The target was acetylglutamate kinase from Alphaproteobacteria, possibly a single domain of it.

Target sequence: MNLMTWSDRLAPSLDDFAVLAKQAFDDLPAEFRHLAGEVVIRVDDFPSEEVLDSLGIEDAFELTGLYQGVDLSSRSVLDFGAEPSRVFLYRRPILDEWAERSDVSLGELITHVLVHEIGHHFGLSDDDIHRIEDEA

Starting nanobody, numbered sequentially: EVQLQESGGGLVQAGGSLRLSCAASGSPISFYRVGWYRQAPGKQREVVAVIGRLGSIKYVDSVKGRFTISRDNAKNTVYLQMNSLKPEDTAVYYCNVRSPSGSQPDEWGKGTLVTVSS

This is the structural model for those sequences.
Amino acid sequence: MNLMTWSDRLAPSLDDFAVLAKQAFDDLPAEFRHLAGEVVIRVDDFPSEEVLDSLGIEDAFELTGLYQGVDLSSRSVLDFGAEPSRVFLYRRPILDEWAERSDVSLGELITHVLVHEIGHHFGLSDDDIHRIEDEA
Amino acid sequence: EVQLQESGGGLVQAGGSLRLSCAASGSPISFYRVGWYRQAPGKQREVVAVIGRLGSIKYVDSVKGRFTISRDNAKNTVYLQMNSLKPEDTAVYYCNVRSPSGSQPDEWGKGTLVTVSS
Repeated sequence: MNLMTWSDRLAPSLDDFAVLAKQAFDDLPAEFRHLAGEVVIRVDDFPSEEVLDSLGIEDAFELTGLYQGVDLSSRSVLDFGAEPSRVFLYRRPILDEWAERSDVSLGELITHVLVHEIGHHFGLSDDDIHRIEDEA
Repeated sequence: EVQLQESGGGLVQAGGSLRLSCAASGSPISFYRVGWYRQAPGKQREVVAVIGRLGSIKYVDSVKGRFTISRDNAKNTVYLQMNSLKPEDTAVYYCNVRSPSGSQPDEWGKGTLVTVSS
């Protein structure tokens, strides 16, 4: 029995996004998780101005996620001390898109952003990425 | 993969009008920020008009009041209505789509030539 009403709910927080992102990643197929390697998932409200400037993006709401890092397939033993790869999820842009959609859960949208950022970084096609999402 | 095909370019006299179309296939155009860009000979490509995924619209100052960008999701097409054309509007016009994924590169059409004679 659900005793909570919408009047008592708060919008999903950064902590909620972090939990959902971890769950989404852990539910992905093992081969995809292996491809991603030791990626760190970060959640921020918006992209930084530095990120927006580097990508030529004027409206922070236009960017829902970003992958930053070195492709693990190109690393060598001489790269000791290199910073880990990171995938960013941007809470406010994601919530804005979720509010526009009427037929997807927040968890599904977070999975979508994660798989697309990681998949595109490693050069997967849209068909491959869609298949991975379906298997999650 | 989204594919883009521009049409509607041509030769027109100053003061005239043209309507450019950017038809998308392979993915819904509504997933993307869509822009019209132009490149005059010997110049860098510049933004003309942008329509965001959620409907926000911006224009470069030189075309404000003369050009109108619009989107028809049912036809999977974005338009650029160009009125009161000037010789300085002469350029190849390109359609561009940008995904909300920072890791996905932009997709570009092949361009359509607009020539405005004085």

All structures and effects reported here were computational predictions, and none was measured.

The first variant combined p.Arg33Phe in CDR1 with p.Ser103Gly in CDR3. Binder Arg33 had rested against target Glu62, while Ser103 had hydrogen-bonded to target Glu117 and the backbone of Tyr67. Next to the parent (the best design so far, here the starting nanobody), the variant was predicted to bind less well. No reliable pose emerged. Loss of the serine hydroxyl may have contributed, but the two replacements could not be separated.

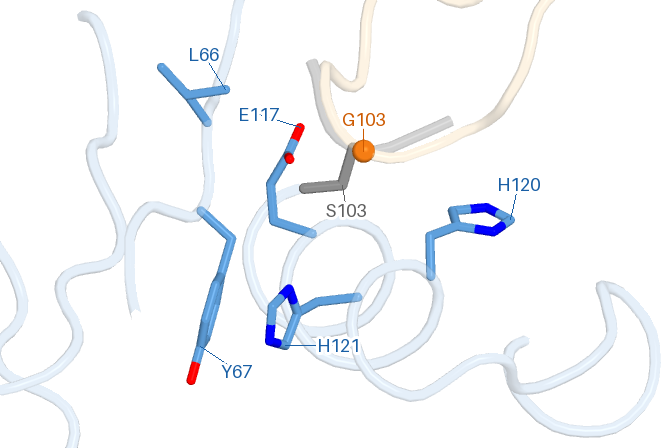
The p.Ser103Gly replacement on the parent's pose, with the old side chain gray, the new residue orange and target residues, including Tyr67 and Glu117, blue. Throughout, dashed lines are the polar contacts of just the one model drawn; the text goes by what most predictions agree on, which may be fewer bonds.

The replacement p.Arg53Lys altered a CDR2 arginine that had formed a salt bridge with target Glu97 and a hydrogen bond to the Phe61 backbone. When it was introduced, the predicted verdict for binding was impairment, and the complex could not be modelled with confidence. Lysine preserved the charge, so the site probably depended on the longer reach and multiple hydrogen-bond donors of arginine.

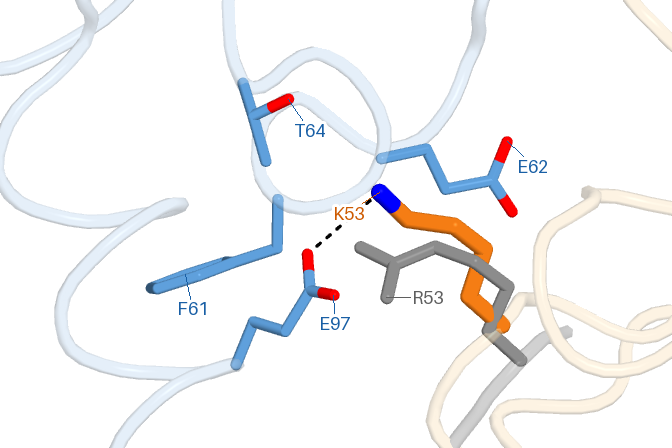
The p.Arg53Lys replacement with target Phe61, Glu62, Thr64 and Glu97.

In p.Ser103Val, the CDR3 serine that bonded to target Glu117 and the Tyr67 backbone was changed on its own. The modelled interaction lost strength against the parent, and the binder's placement was uncertain. Valine, branched and lacking a hydroxyl, was presumably a poor match for this polar site.

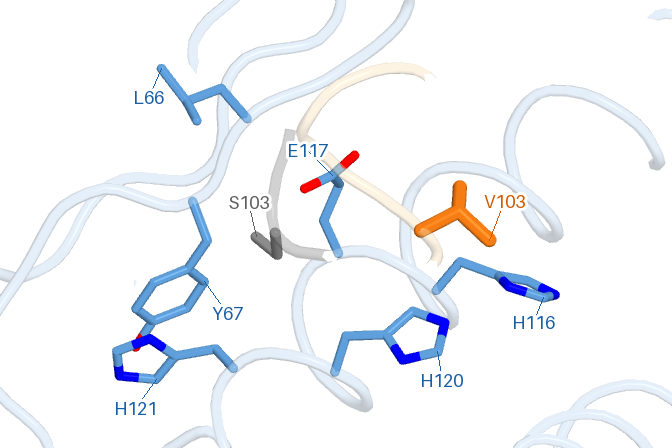
The p.Ser103Val replacement on the parent's pose, near target Tyr67, Glu117 and His120.

Next, p.Leu54Arg was examined, at a CDR2 leucine that had lain against target Glu100. Predicted binding was enhanced by it. Arg54 formed a salt bridge with target Asp96 and packed against Phe61, and the backbone of neighbouring binder Arg53 gained a hydrogen bond to target Glu62. A long, positively charged side chain apparently suited this acidic patch better than a purely nonpolar one. This variant became the parent.

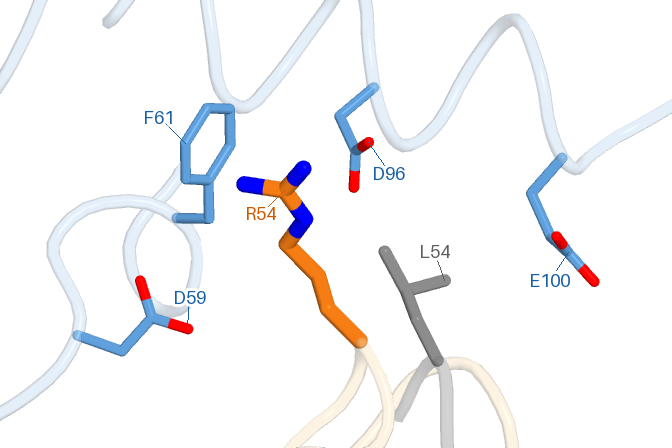
The p.Leu54Arg replacement with target Phe61, Asp96 and Glu100.

The replacement p.Ser99Val affected a CDR3 serine that had only grazed target Glu62. When the binder took it on, the computed result was a loss of binding, with no dependable pose. So marginal a contact did not explain the effect, although a branched side chain might have disturbed the shape of the loop.

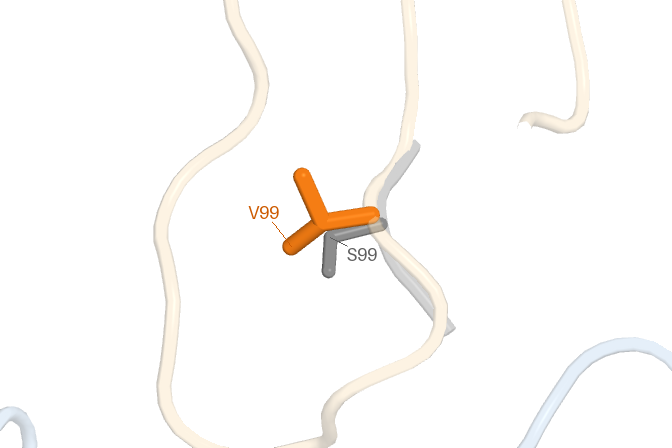
The p.Ser99Val replacement, with no target residue near enough to be drawn.

The same serine, at the fringe of target Glu62, was then changed by p.Ser99Lys. Compared with the parent, the computed outcome was strongly negative for binding. Again the model settled on no convincing complex. Adding positive charge was thus not enough, even against an acidic target. Together with the valine result, this suggested that position 99 needed to stay small, perhaps to support the conformation of CDR3.

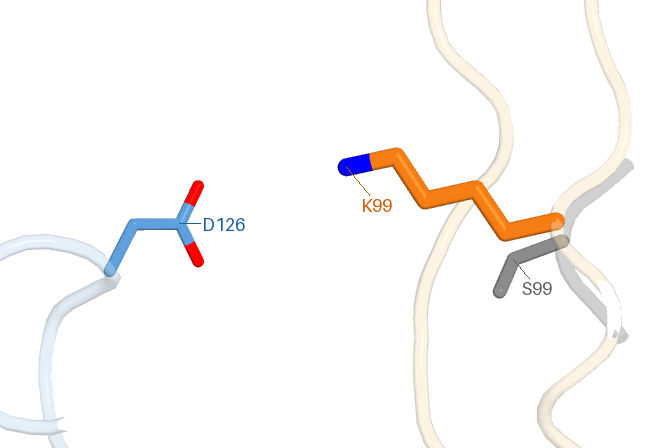
The p.Ser99Lys replacement with target Asp126.

Further along CDR3, p.Ser101Leu removed a hydroxyl that had hydrogen-bonded to target Glu117. Next to the parent, this variant was predicted to bind far better. Leu101 packed against Val113 and His116 on a target helix. Covering that surface with a nonpolar side chain probably outweighed the lost bond, especially as binder Gly102 and Ser103 still engaged Glu117. The replacement was carried forward alongside Arg54.

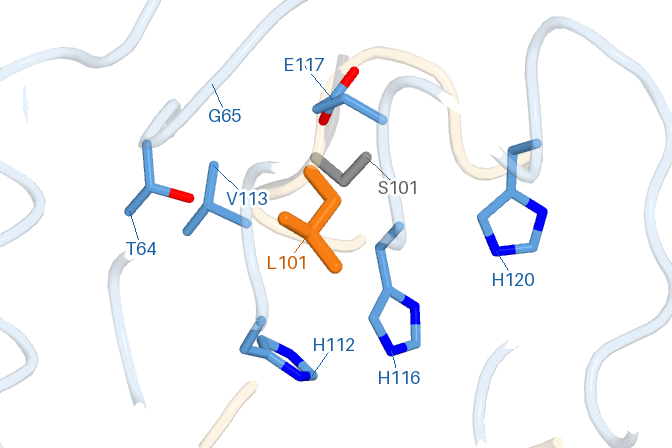
The p.Ser101Leu replacement with target Val113, His116 and Glu117.

The reversion p.Arg54Leu took away the arginine that had paired with target Asp96 and leaned on Phe61. With leucine reintroduced, the predicted verdict was impaired binding. Leu54 touched target Asp96 and Glu100 but could form no salt bridge, and binder Lys58 lost its packing against target Glu58. The charge pair therefore seemed to remain useful with Leu101 present.

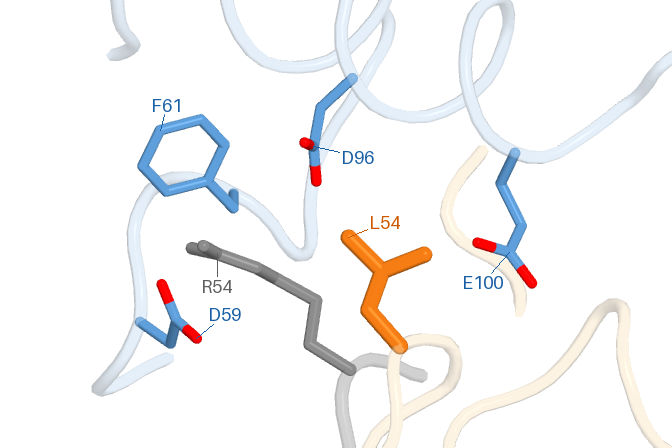
The p.Arg54Leu replacement with target Phe61, Asp96 and Glu100.

Another variant joined p.Arg54Met to p.Leu101Arg. In the parent, Arg54 had contacted target Asp96 and Phe61, and Leu101 had covered target Val113 and His116. The modelled interaction lost much of its strength, and no trustworthy pose was obtained. Methionine could not keep the salt bridge, and arginine brought a charge to a site that had favored nonpolar packing. Either or both could have been responsible.

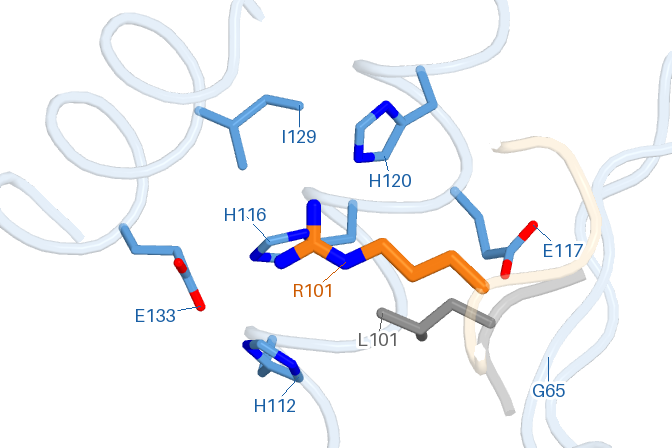
The p.Leu101Arg replacement on the parent's pose, near target His112, His116 and Glu117.

The effect of p.Gly102Asn was then examined. The backbone of this CDR3 glycine had hydrogen-bonded to target Glu117 and to the backbone of Gly65, on a target strand. Predicted binding was diminished.

Asn102 bonded instead to target His120, and the binder shifted. Binder Arg33 and Arg98 gained hydrogen bonds to the backbones of target Gly56 and Glu62, respectively, and Pro100 came to rest on Glu62. In CDR2, however, Arg53 lost its bond to target Phe61 and its packing on Glu62, while Arg54 left Phe61. A side chain at position 102 probably prevented the close approach that glycine allowed, and the new contacts did not appear to compensate.

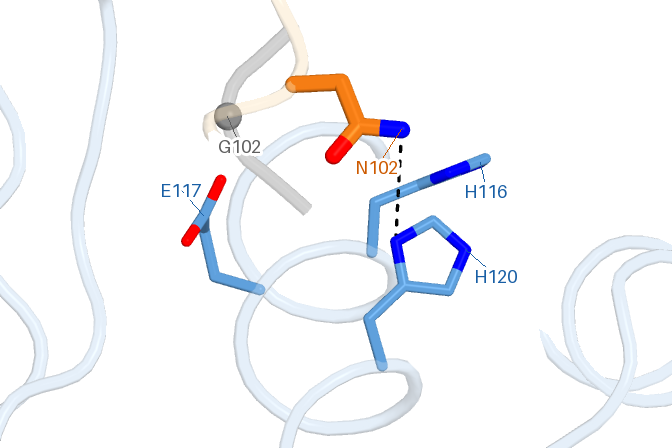
The p.Gly102Asn replacement, with the parent laid onto the variant's pose, near target His116, Glu117 and His120.

With p.Arg54Phe, an aromatic ring replaced the CDR2 arginine that had met target Phe61 and Asp96. When the binder took on this change, the expected result was a large loss of binding. Phe54 packed against target Phe61, Asp96 and Glu100, but the salt bridge was gone, as was the packing of binder Lys58 on target Glu58. Placing a nonpolar ring against carboxylates without balancing their charge was probably costly, despite the broad contact.

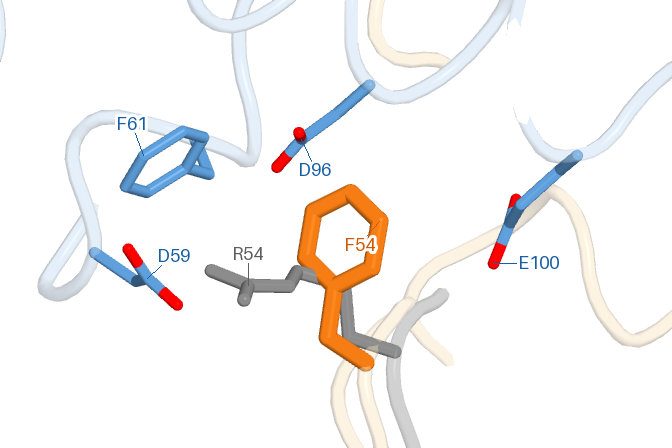
The p.Arg54Phe replacement with target Phe61, Asp96 and Glu100.

The replacements p.Arg33Leu in CDR1 and p.Gly52Thr in CDR2 were made together. In the parent, both positions had made only glancing contact with target Glu62. The computed outcome was positive for binding.

Leu33 and Thr52 both packed against Glu62, and binder Arg53 gained a salt bridge to it. Binder Arg98 gave up a hydrogen bond to the target Gly56 backbone and settled against Ile57. The pair may have enclosed Glu62 and held it toward Arg53, though neither replacement could be credited alone. Both were kept in the new parent.

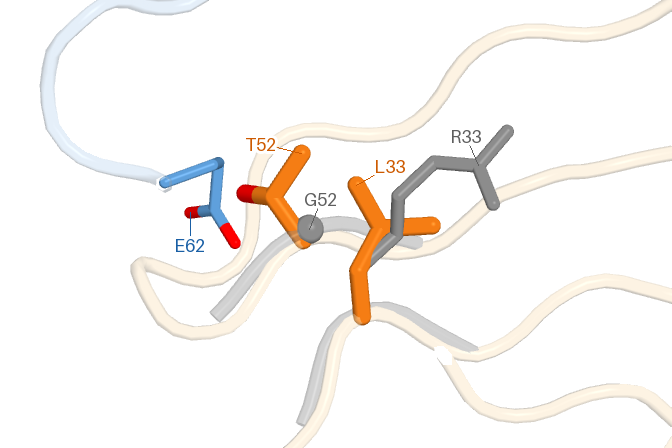
The p.Gly52Thr and p.Arg33Leu replacements with target Glu62.

A further variant shortened two side chains, through p.Thr52Ala and p.Leu101Val. Thr52 had pressed on target Glu62, and Leu101 on target Val113 and His116. Next to the parent, it was predicted to bind far less well, and its position on the target remained unresolved. The smaller residues may have left gaps at both sites, but their separate effects were unknown.

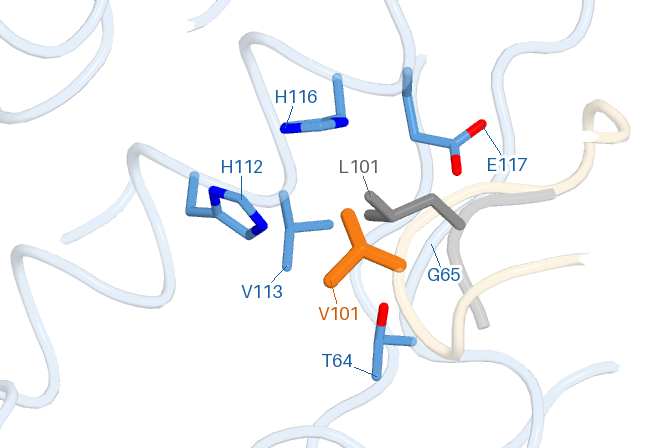
The p.Leu101Val replacement with target Val113, His116 and Glu117.

The replacement p.Gly102Phe returned to the CDR3 glycine whose backbone bonded to target Gly65 and Glu117. On its introduction, the predicted verdict was severe impairment, and no credible complex was found. Phenylalanine was bulkier than asparagine and fared worse against its own parent, consistent with there being little room for a side chain here.

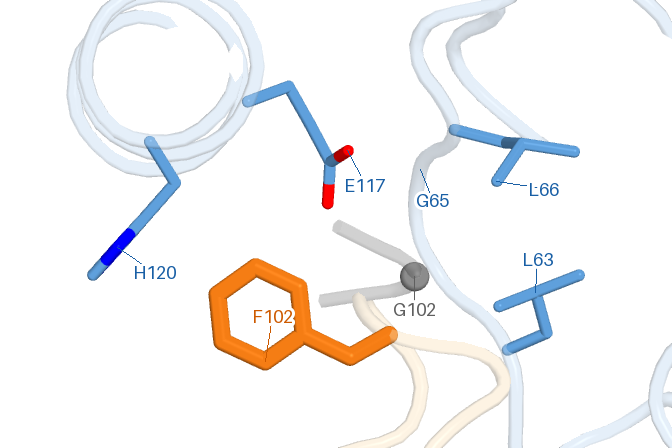
The p.Gly102Phe replacement on the parent's pose, near target Gly65, Glu117 and His120.

In another pairing, p.Phe31Tyr in CDR1 accompanied p.Arg54Ile in CDR2. Binder Phe31 had lain against target Arg101, while binder Arg54 had packed on target Phe61 and Asp96 and formed a salt bridge with the latter. The modelled interaction lost considerable strength against the parent. Tyr31 kept its packing and added a hydrogen bond to target Arg101, whereas Ile54 only brushed target Glu62 and Asp96. The earlier results at position 54 made loss of the arginine the likelier cause, although the tyrosine was not tested alone.

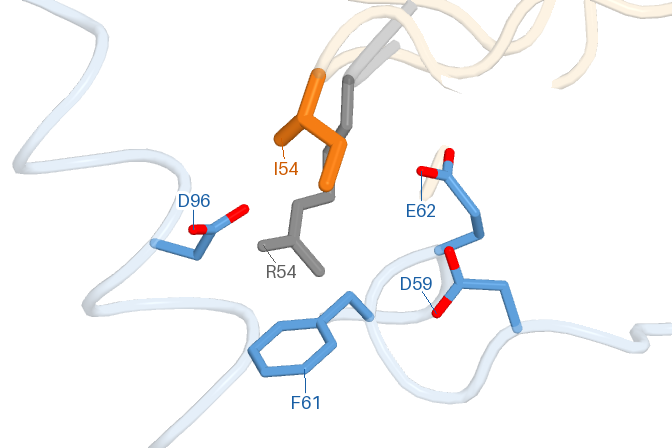
The p.Arg54Ile replacement with target Phe61, Glu62 and Asp96.

Then p.Arg98Tyr was examined, at a CDR3 arginine that had hydrogen-bonded to the backbone of target Leu55 and rested on Ile57. Predicted binding was greatly diminished by it, and the pose could not be established. A rigid ring probably could not reproduce the flexible reach of arginine toward the target backbone.

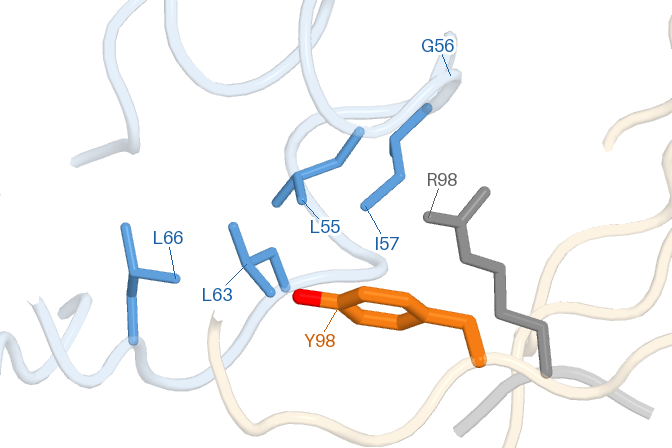
The p.Arg98Tyr replacement with target Leu55, Gly56 and Ile57.

The best design overall carried p.Arg33Leu, p.Gly52Thr, p.Leu54Arg and p.Ser101Leu. It was predicted to bind far better than the starting nanobody, and its interface was modelled with confidence.

Final sequence: EVQLQESGGGLVQAGGSLRLSCAASGSPISFYLVGWYRQAPGKQREVVAVITRRGSIKYVDSVKGRFTISRDNAKNTVYLQMNSLKPEDTAVYYCNVRSPLGSQPDEWGKGTLVTVSS

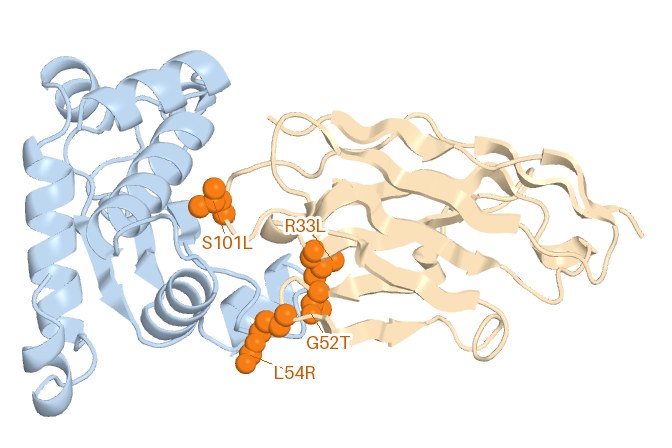
The final complex, with the target pale blue, the binder pale orange and the side chains that differ from the start as orange spheres.

Overall, the predictions favored a binder that met the target's acidic patch with arginines in CDR2: Arg53 for target Glu62 and Glu97, and Arg54 for target Asp96 and Phe61. Leu33 and Thr52 were favored as a pair for packing around target Glu62. In CDR3, the preferred residues were Arg98 toward target Leu55 and Ile57, a small serine at 99, a nonpolar leucine at 101 over target Val113 and His116, glycine at 102 against target Gly65, and the hydroxyl of Ser103 at target Glu117. Binder Lys58, Pro100 and Gln104 also contacted target Glu58, Thr64 and His120, respectively, but were never varied.

The predictions argued against lysine at binder position 53, nonpolar residues at 54, tyrosine at 98, larger side chains at 99, any side chain at 102, and loss of the hydroxyl at 103.